# Interface replacements in a minibinder against a lysozyme inhibitor

A loop phenylalanine, set among acidic residues, distinguished the site on the target, the membrane-bound lysozyme inhibitor of c-type lysozyme from Rhodobacterales.

Target sequence: MLKHICMAAATSFVALPALAQTCTFTTECYEAEACQDTSFSLTAALDDAKLVTDFGDLTVVGVKNDAPVTTVFATGEGAEYLLSRNAGTARFTAHSNDGPTSITYLGTCEGEF

Starting 63-residue minibinder: QMDFRAILQGVKENLNLEEQYEYIRALRDYLQRDYGDDPGYRHIIRAPDLILGELARRIAAAA

Modelled complex:
């Protein structure tokens, strides 16, 4: 709970906005349909093991760091998800639980490092 | 501006599974009808489909 200040409120916590990565996706590709314009954003709050979206918090269950690519594996809200980024370039894919169907989002992430 | 996250949370907290399904389905259908061509709403039309699929499975399992 952030308002309950950590017991070790030391300067070891760097006040960097970069710890909260924001990804914005402008292209959606659903199954065999032609890709379409979209406007979808999420925040990768990896310190809290969450991907924060406007339809719910998704639970991070794994992170693979294979420089220069980082891949986040998450679950929730009826699907499993992969968020991969290479520098600013990002891909976010939902694999439905009732499928098999998939939705791929293409875009960018800010807040590297 | 629509607060979709708050709507979904209220639905989950206050309705049983069948009521959740019907509410979210009706909301998705409304959004598709009136906002289906707006890129800003596309993801909140798609996300309900994932959620409805999960609810349908849970309703069937509870029957």
């Amino acid at each position: 709970m952030l308002k309950h200040i950590c017991m070790a409120a030391a300067t070891s916590f760097v006040a960097l906005p970069a710890l909260a990565q924001t990804c914005t996706f402008t292209t959606e590709c659903y199954e065999a349909e032609a890709c379409q314009d979209t406007s979808f954003s999420l925040t990768a709050a990896l310190d809290d093991a969450k991907l924060v979206t406007d339809f719910g918090d998704l639970t991070v269950v794994g992170v693979k760091n294979d420089a220069p690519v980082t891949t986040v594996f998450a679950t929730g809200e009826g699907a499993e998800y992969l968020l991969s980024r290479n520098a600013g370039t990002a891909r976010f894919t939902a694999h439905s639980n009732d499928g098999p169907t998939s939705i791929t989002y293409l875009g960018t992430c800010e807040g590297e490092f | 501006q629509m607060d979709f996250r708050a709507i979904l949370q209220g639905v989950k907290e206050n309705l049983n599974l069948e009521e959740q399904y019907e509410y979210i389905r009706a909301l998705r259908d409304y959004l598709q009808r009136d906002y289906g061509d707006d890129p800003g709403y596309r993801h909140i039309i798609r996300a309900p489909d994932l959620i409805l699929g999960e609810l349908a499975r849970r309703i069937a399992a509870a029957a």

All structures were computed, and each change in binding reflects how a prediction rated the interface, with nothing measured. Every step started from the best design so far.

## Step 1: F4R, R5H

In binder helix 1, Phe4 lay against that phenylalanine, target Phe55, while Arg5 formed a salt bridge with target Asp57. With arginine and histidine in their places, the design ranked far lower. No reliable pose emerged, perhaps because both a nonpolar contact and a charge pair were disturbed.

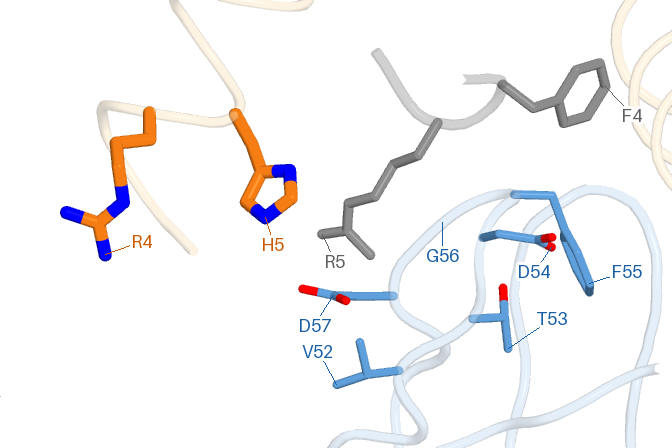
R5H and F4R overlaid on the earlier pose, with old side chains gray, new ones orange and target Val52 to Asp57 blue. Here and below, any dashes link polar atoms that lie close in one sampled model; the text goes by what most predictions agree on, which may be fewer bonds.

## Step 2: R5N, R42Y, R46N, E54Y

Binder Arg5 had paired with target Asp57, Arg42 had hydrogen-bonded to target Gln36, Arg46 had bridged target Glu28 and Glu33, and Glu54 had touched target Gly78. Replacing them brought a large predicted loss. The binder could not be placed confidently; losing three arginines probably suited this acidic surface poorly.

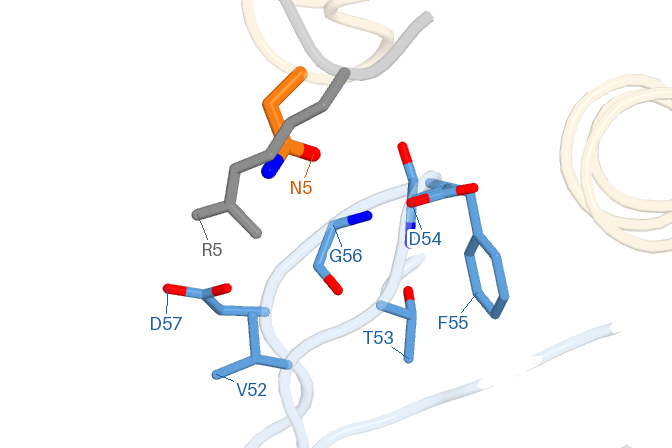
R5N beside target Val52 to Asp57.

## Step 3: R5I, L8K

Isoleucine replaced binder Arg5, the partner of target Asp57, and lysine replaced Leu8, which rested on target Phe55. The variant was predicted to bind much more weakly. Its pose was uncertain, but charged and nonpolar groups had traded places, plausibly mismatching both partners.

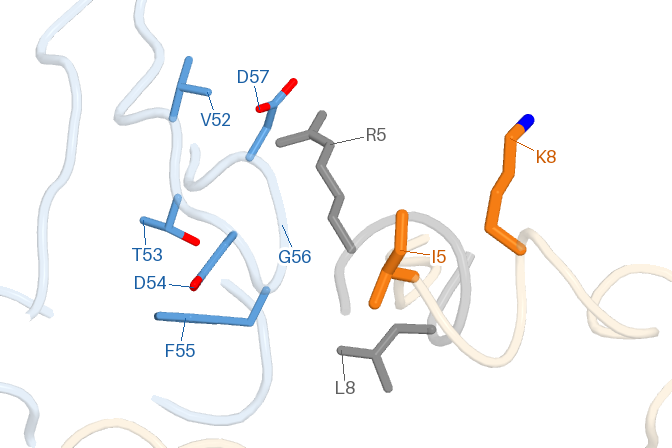
R5I and L8K overlaid on the earlier pose near target Phe55 and Asp57.

## Step 4: F4I, K12E, A47D, R57L

Binder Phe4 and Ala47 had touched target Phe55, Lys12 had paired with target Glu77, and Arg57 had met target Asn97 and Asp98. The variant ranked far lower and lacked a dependable pose. The added carboxylates may have been unwelcome beside the target's ring and glutamate.

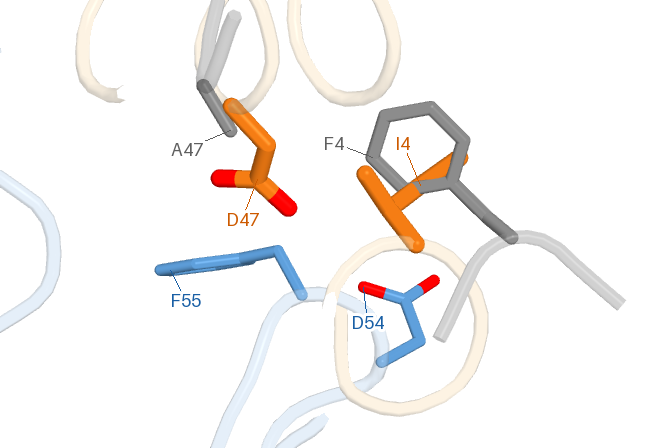
A47D and F4I overlaid on the earlier pose near target Asp54 and Phe55.

## Step 5: P39D, R46N

Binder Pro39 had lain along target Asp37 and Thr38, while Arg46, besides its salt bridges, had rested on target Tyr30 and Ile103. A large predicted loss followed their replacement. No convincing complex formed, possibly because both changes made the binder more negative near target acids.

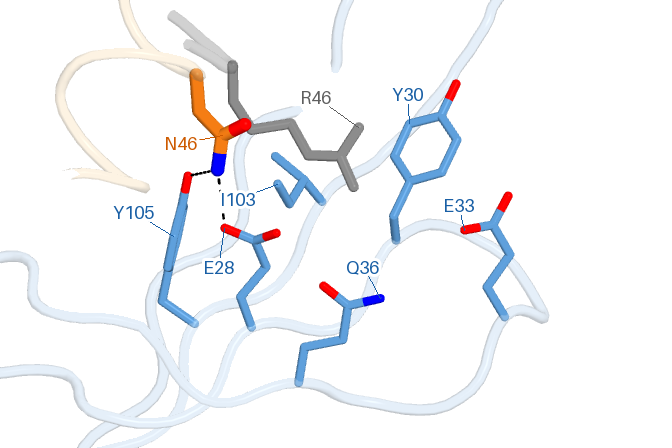
R46N with target Glu28, Tyr30, Glu33 and Ile103.

## Step 6: R5K, E54D

Both replacements conserved charge: at binder Arg5, which bound target Asp57 and the Thr53 backbone, and at Glu54, which touched target Gly78. The design ranked higher, and both were carried forward.

Binder Lys5 gave up the Thr53 bond but kept the salt bridge and reached target Phe55. The shorter binder Asp54 gained a hydrogen bond to target Asn97. Either replacement could have improved the fit.

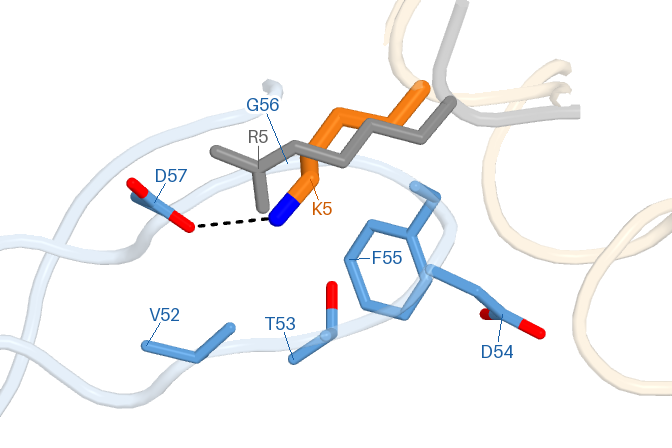
R5K with target Thr53, Phe55 and Asp57.

## Step 7: K12I, A47E, L50S, R57V

Binder Lys12 had paired with target Glu77, Ala47 had met target Phe55, Leu50 had covered target Ser96 and Ile103, and Arg57 had grazed target Asn97. Predicted binding became much weaker, with no trustworthy pose. Removing a salt bridge while making nonpolar contacts polar was a likely cause.

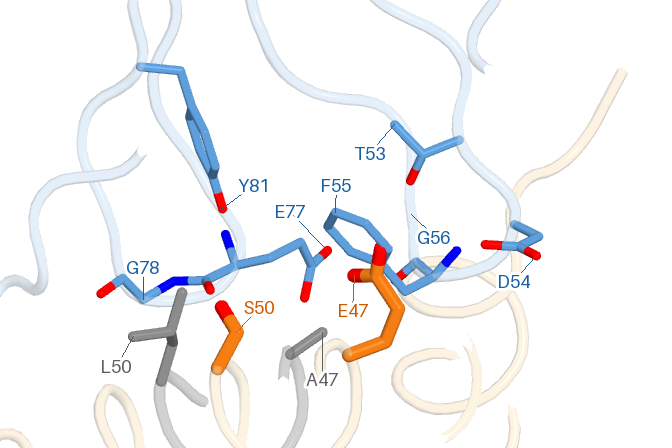
L50S and A47E overlaid on the earlier pose near target Phe55, Glu77 and Tyr81.

## Step 8: F4V, K5Y, L8F, I44V

These binder positions all faced one target loop: Phe4 and Leu8 at its Phe55, Lys5 at its Asp57, and Ile44 at its Asp54. The variant ranked far lower. Its placement was unresolved, leaving both lost charge and altered side-chain shapes as possible explanations.

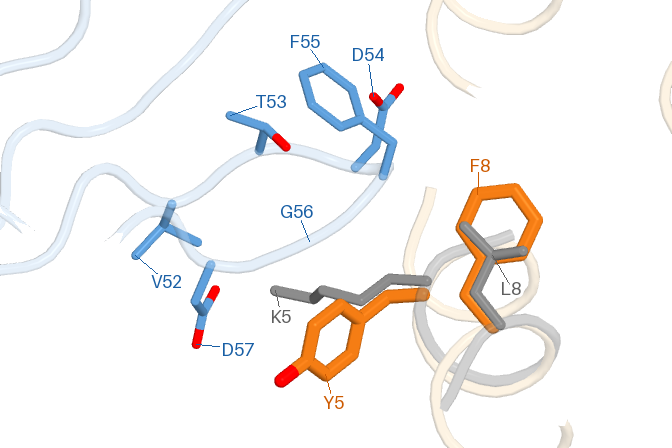
K5Y and L8F overlaid on the earlier pose near target Val52 to Asp57.

## Step 9: L8T, I51P

Threonine replaced binder Leu8, next to target Phe55, and proline replaced Ile51, next to target Glu77. The result was a large predicted loss without a settled pose. Proline lacks the backbone hydrogen that helices use for bonding and may have distorted helix 3, while threonine offers less nonpolar surface.

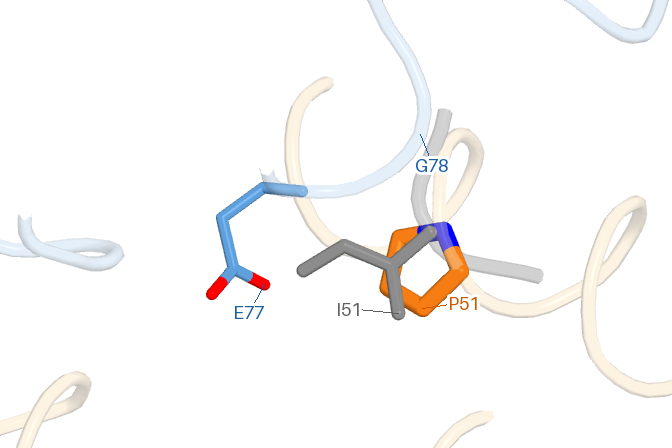
I51P beside target Glu77 and Gly78.

## Step 10: F4N, R46F, L50S, D54I

Binder Phe4 and Leu50 had made nonpolar contacts with target Phe55 and Ile103, respectively; Arg46 had paired with target glutamates, and binder Asp54 had bonded to target Asn97. This combination ranked far lower. No credible arrangement was found, plausibly because every position switched between polar and nonpolar character.

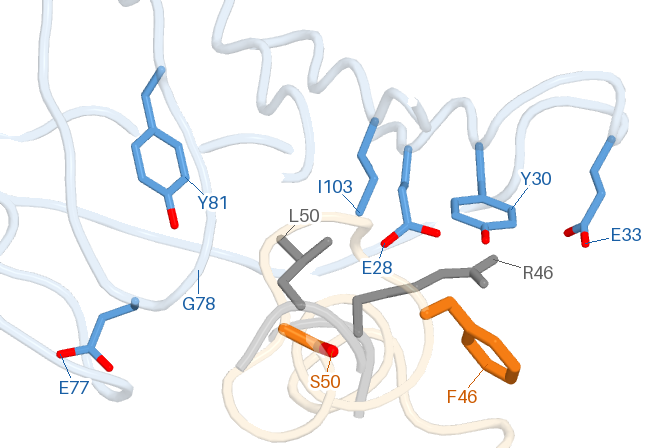
L50S and R46F overlaid on the earlier pose near target Glu28, Glu33, Tyr81 and Ile103.

## Step 11: Q1S, D34E, G40N, P48L

Binder Gly40 had only brushed target Ser39, and Gln1, Asp34 and Pro48 had no persistent target contacts. With these replacements the design was predicted to bind much more tightly, and all four were kept.

Binder Asn40 hydrogen-bonded to target Ser39, while the other three still lacked steady contacts. Target Phe55 gained binder Ile44 as a neighbour and lost Phe4. The new bond may have helped, as may removing a proline from helix 3, but neither effect was isolated.

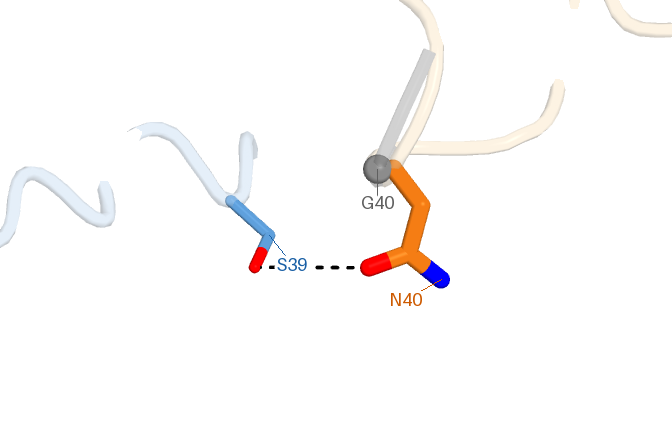
G40N beside target Ser39.

## Step 12: N40D, R42F, L50V, I51E

Binder Asn40 had bonded to target Ser39, and Arg42 to target Gln36 and the Asp37 backbone. Binder Leu50 had lain on target Ala79, Ser96 and Ile103, and Ile51 on target Glu77. The variant ranked far below the best design so far.

Binder Asp40 kept its bond, but Phe42 lost the arginine's, Val50 no longer reached target Ala79 or Ile103, and Glu51 sat close to target Glu77. Lost contacts and charge repulsion probably combined.

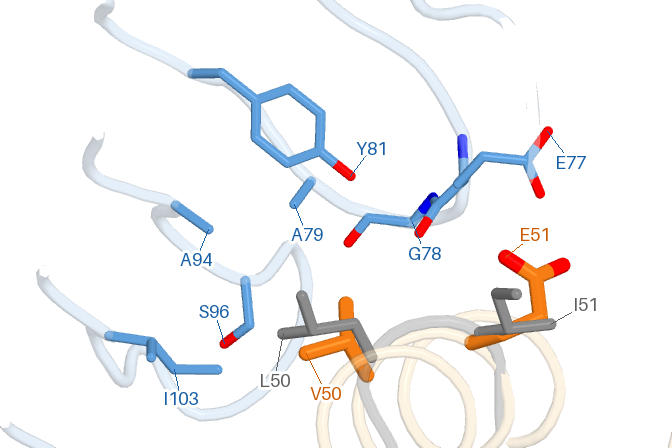
L50V and I51E with target Glu77, Ala79, Ser96 and Ile103.

## Step 13: K5Q, H43L

Binder Lys5 had paired with target Asp57, and His43 had hydrogen-bonded to target Asp54 amid target Phe40, Phe55 and Tyr105. The replacements produced a large predicted loss.

Binder Gln5 reduced the salt bridge to a hydrogen bond, and Leu43 kept the aromatic neighbours but lost target Asp54. This suggested that the target's aspartates needed a positive partner, a nearby donor, or both.

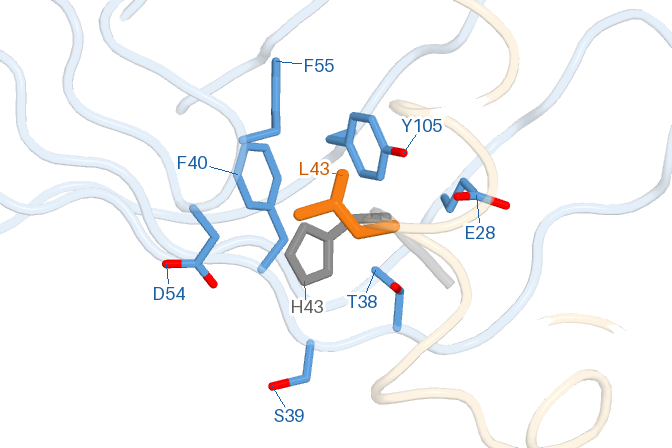
H43L among target Phe40, Asp54, Phe55 and Tyr105.

## Step 14: N40L, R42H, A47I, G53E

Binder Asn40 and Arg42 had bonded to target Ser39 and Gln36, respectively; Ala47 had touched target Phe55, and Gly53 had skimmed target Asp98. The new design was predicted to bind far more weakly.

Both bonds disappeared, although binder Ile47 still met target Phe55 and Glu53 bonded to target Ser96 and Thr101. Those gains may have been outweighed by the lost bonds or by negative charge near target Asp98.

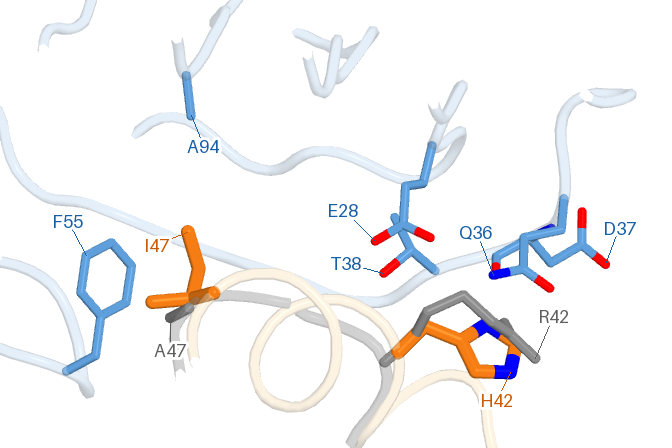
R42H and A47I with target Glu28, Gln36, Asp37 and Phe55.

## Step 15: K5R, G53R

Arginine replaced both binder Lys5, paired with target Asp57, and Gly53, at the edge of target Asp98. The design ranked lower.

Binder Arg5 regained its bond to the target Thr53 backbone, and Arg53 formed a salt bridge with target Asp98 and bonds to target Ser96 and Thr101. These additions did not explain the decline. Binder Leu50, however, lost target Ala79 and Ser96, so bulk at position 53 may have displaced useful packing.

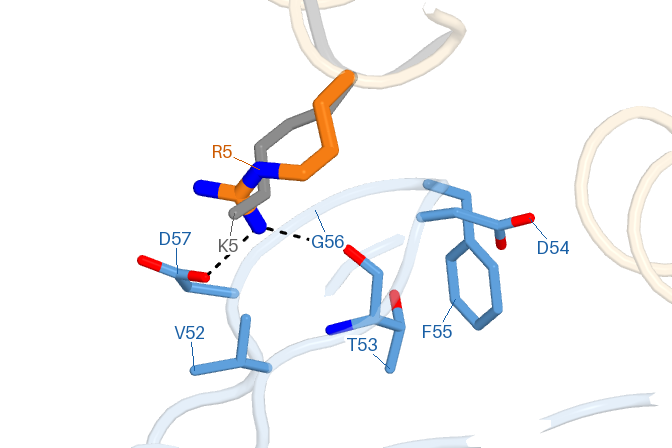
K5R with target Thr53, Asp54 and Asp57.

## Step 16: L8F, R42K, D54N, R57P

Binder Leu8 had rested on target Phe55, Arg42 had bonded to target Gln36 and Asp37, and binder Asp54 had bonded to target Asn97, which Arg57 touched lightly. The outcome was a large predicted loss.

Binder Phe8 still met target Phe55, but Ile44 no longer did. Binder Lys42 lost the bond to target Asp37, Asn54 lost that to target Asn97, and Pro57 made no lasting contact. Crowding at the ring and fewer hydrogen bonds were plausible causes.

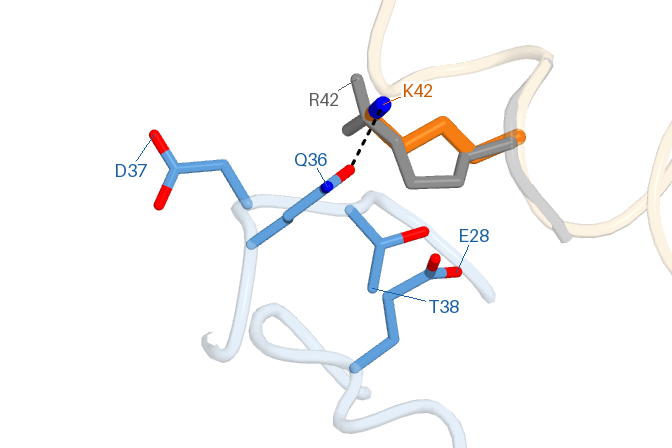
R42K with target Glu28, Gln36, Asp37 and Thr38.

## The final design and the target's preferences

The overall best design came from step 11 and ranked far higher than the start. It carried Q1S, R5K, D34E, G40N, P48L and E54D, and its interface was predicted with confidence.

Final sequence: SMDFKAILQGVKENLNLEEQYEYIRALRDYLQREYGDDPNYRHIIRALDLILGDLARRIAAAA

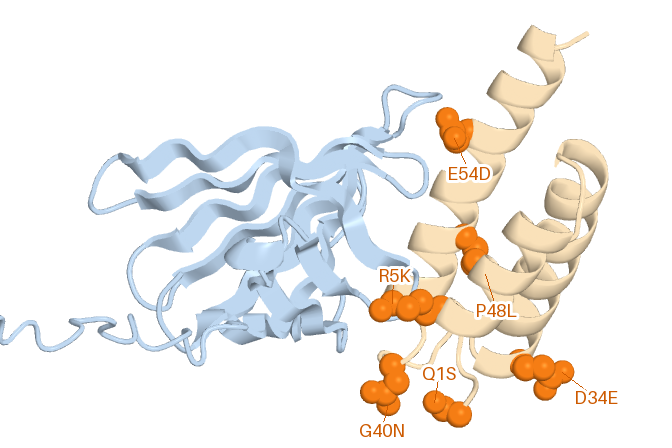
The final complex, with the target pale blue, the binder pale orange and side chains that differ from the start as orange spheres.

Because replacements always came in groups, preferences at single positions remained inferences. The predictions favored aliphatic binder residues around target Phe55 (Leu8, Ile44 and Ala47), with Leu50 against target Ala79 and Ile103, and Ile51 alongside. They favored positive side chains facing the target's acids: binder Lys5 at Asp57, Lys12 at Glu77, and Arg46 at Glu28 and Glu33. Hydrogen-bonding side chains completed the interface, with binder Asn40, Arg42, His43 and Asp54 engaging target Ser39, Gln36, Asp54 and Asn97, respectively.

The predictions disfavored combinations that removed those charges or bonds, put charge at binder positions 4, 8 or 47, placed acids near target Glu77, shortened binder Leu50, enlarged Gly53 or introduced proline into helix 3.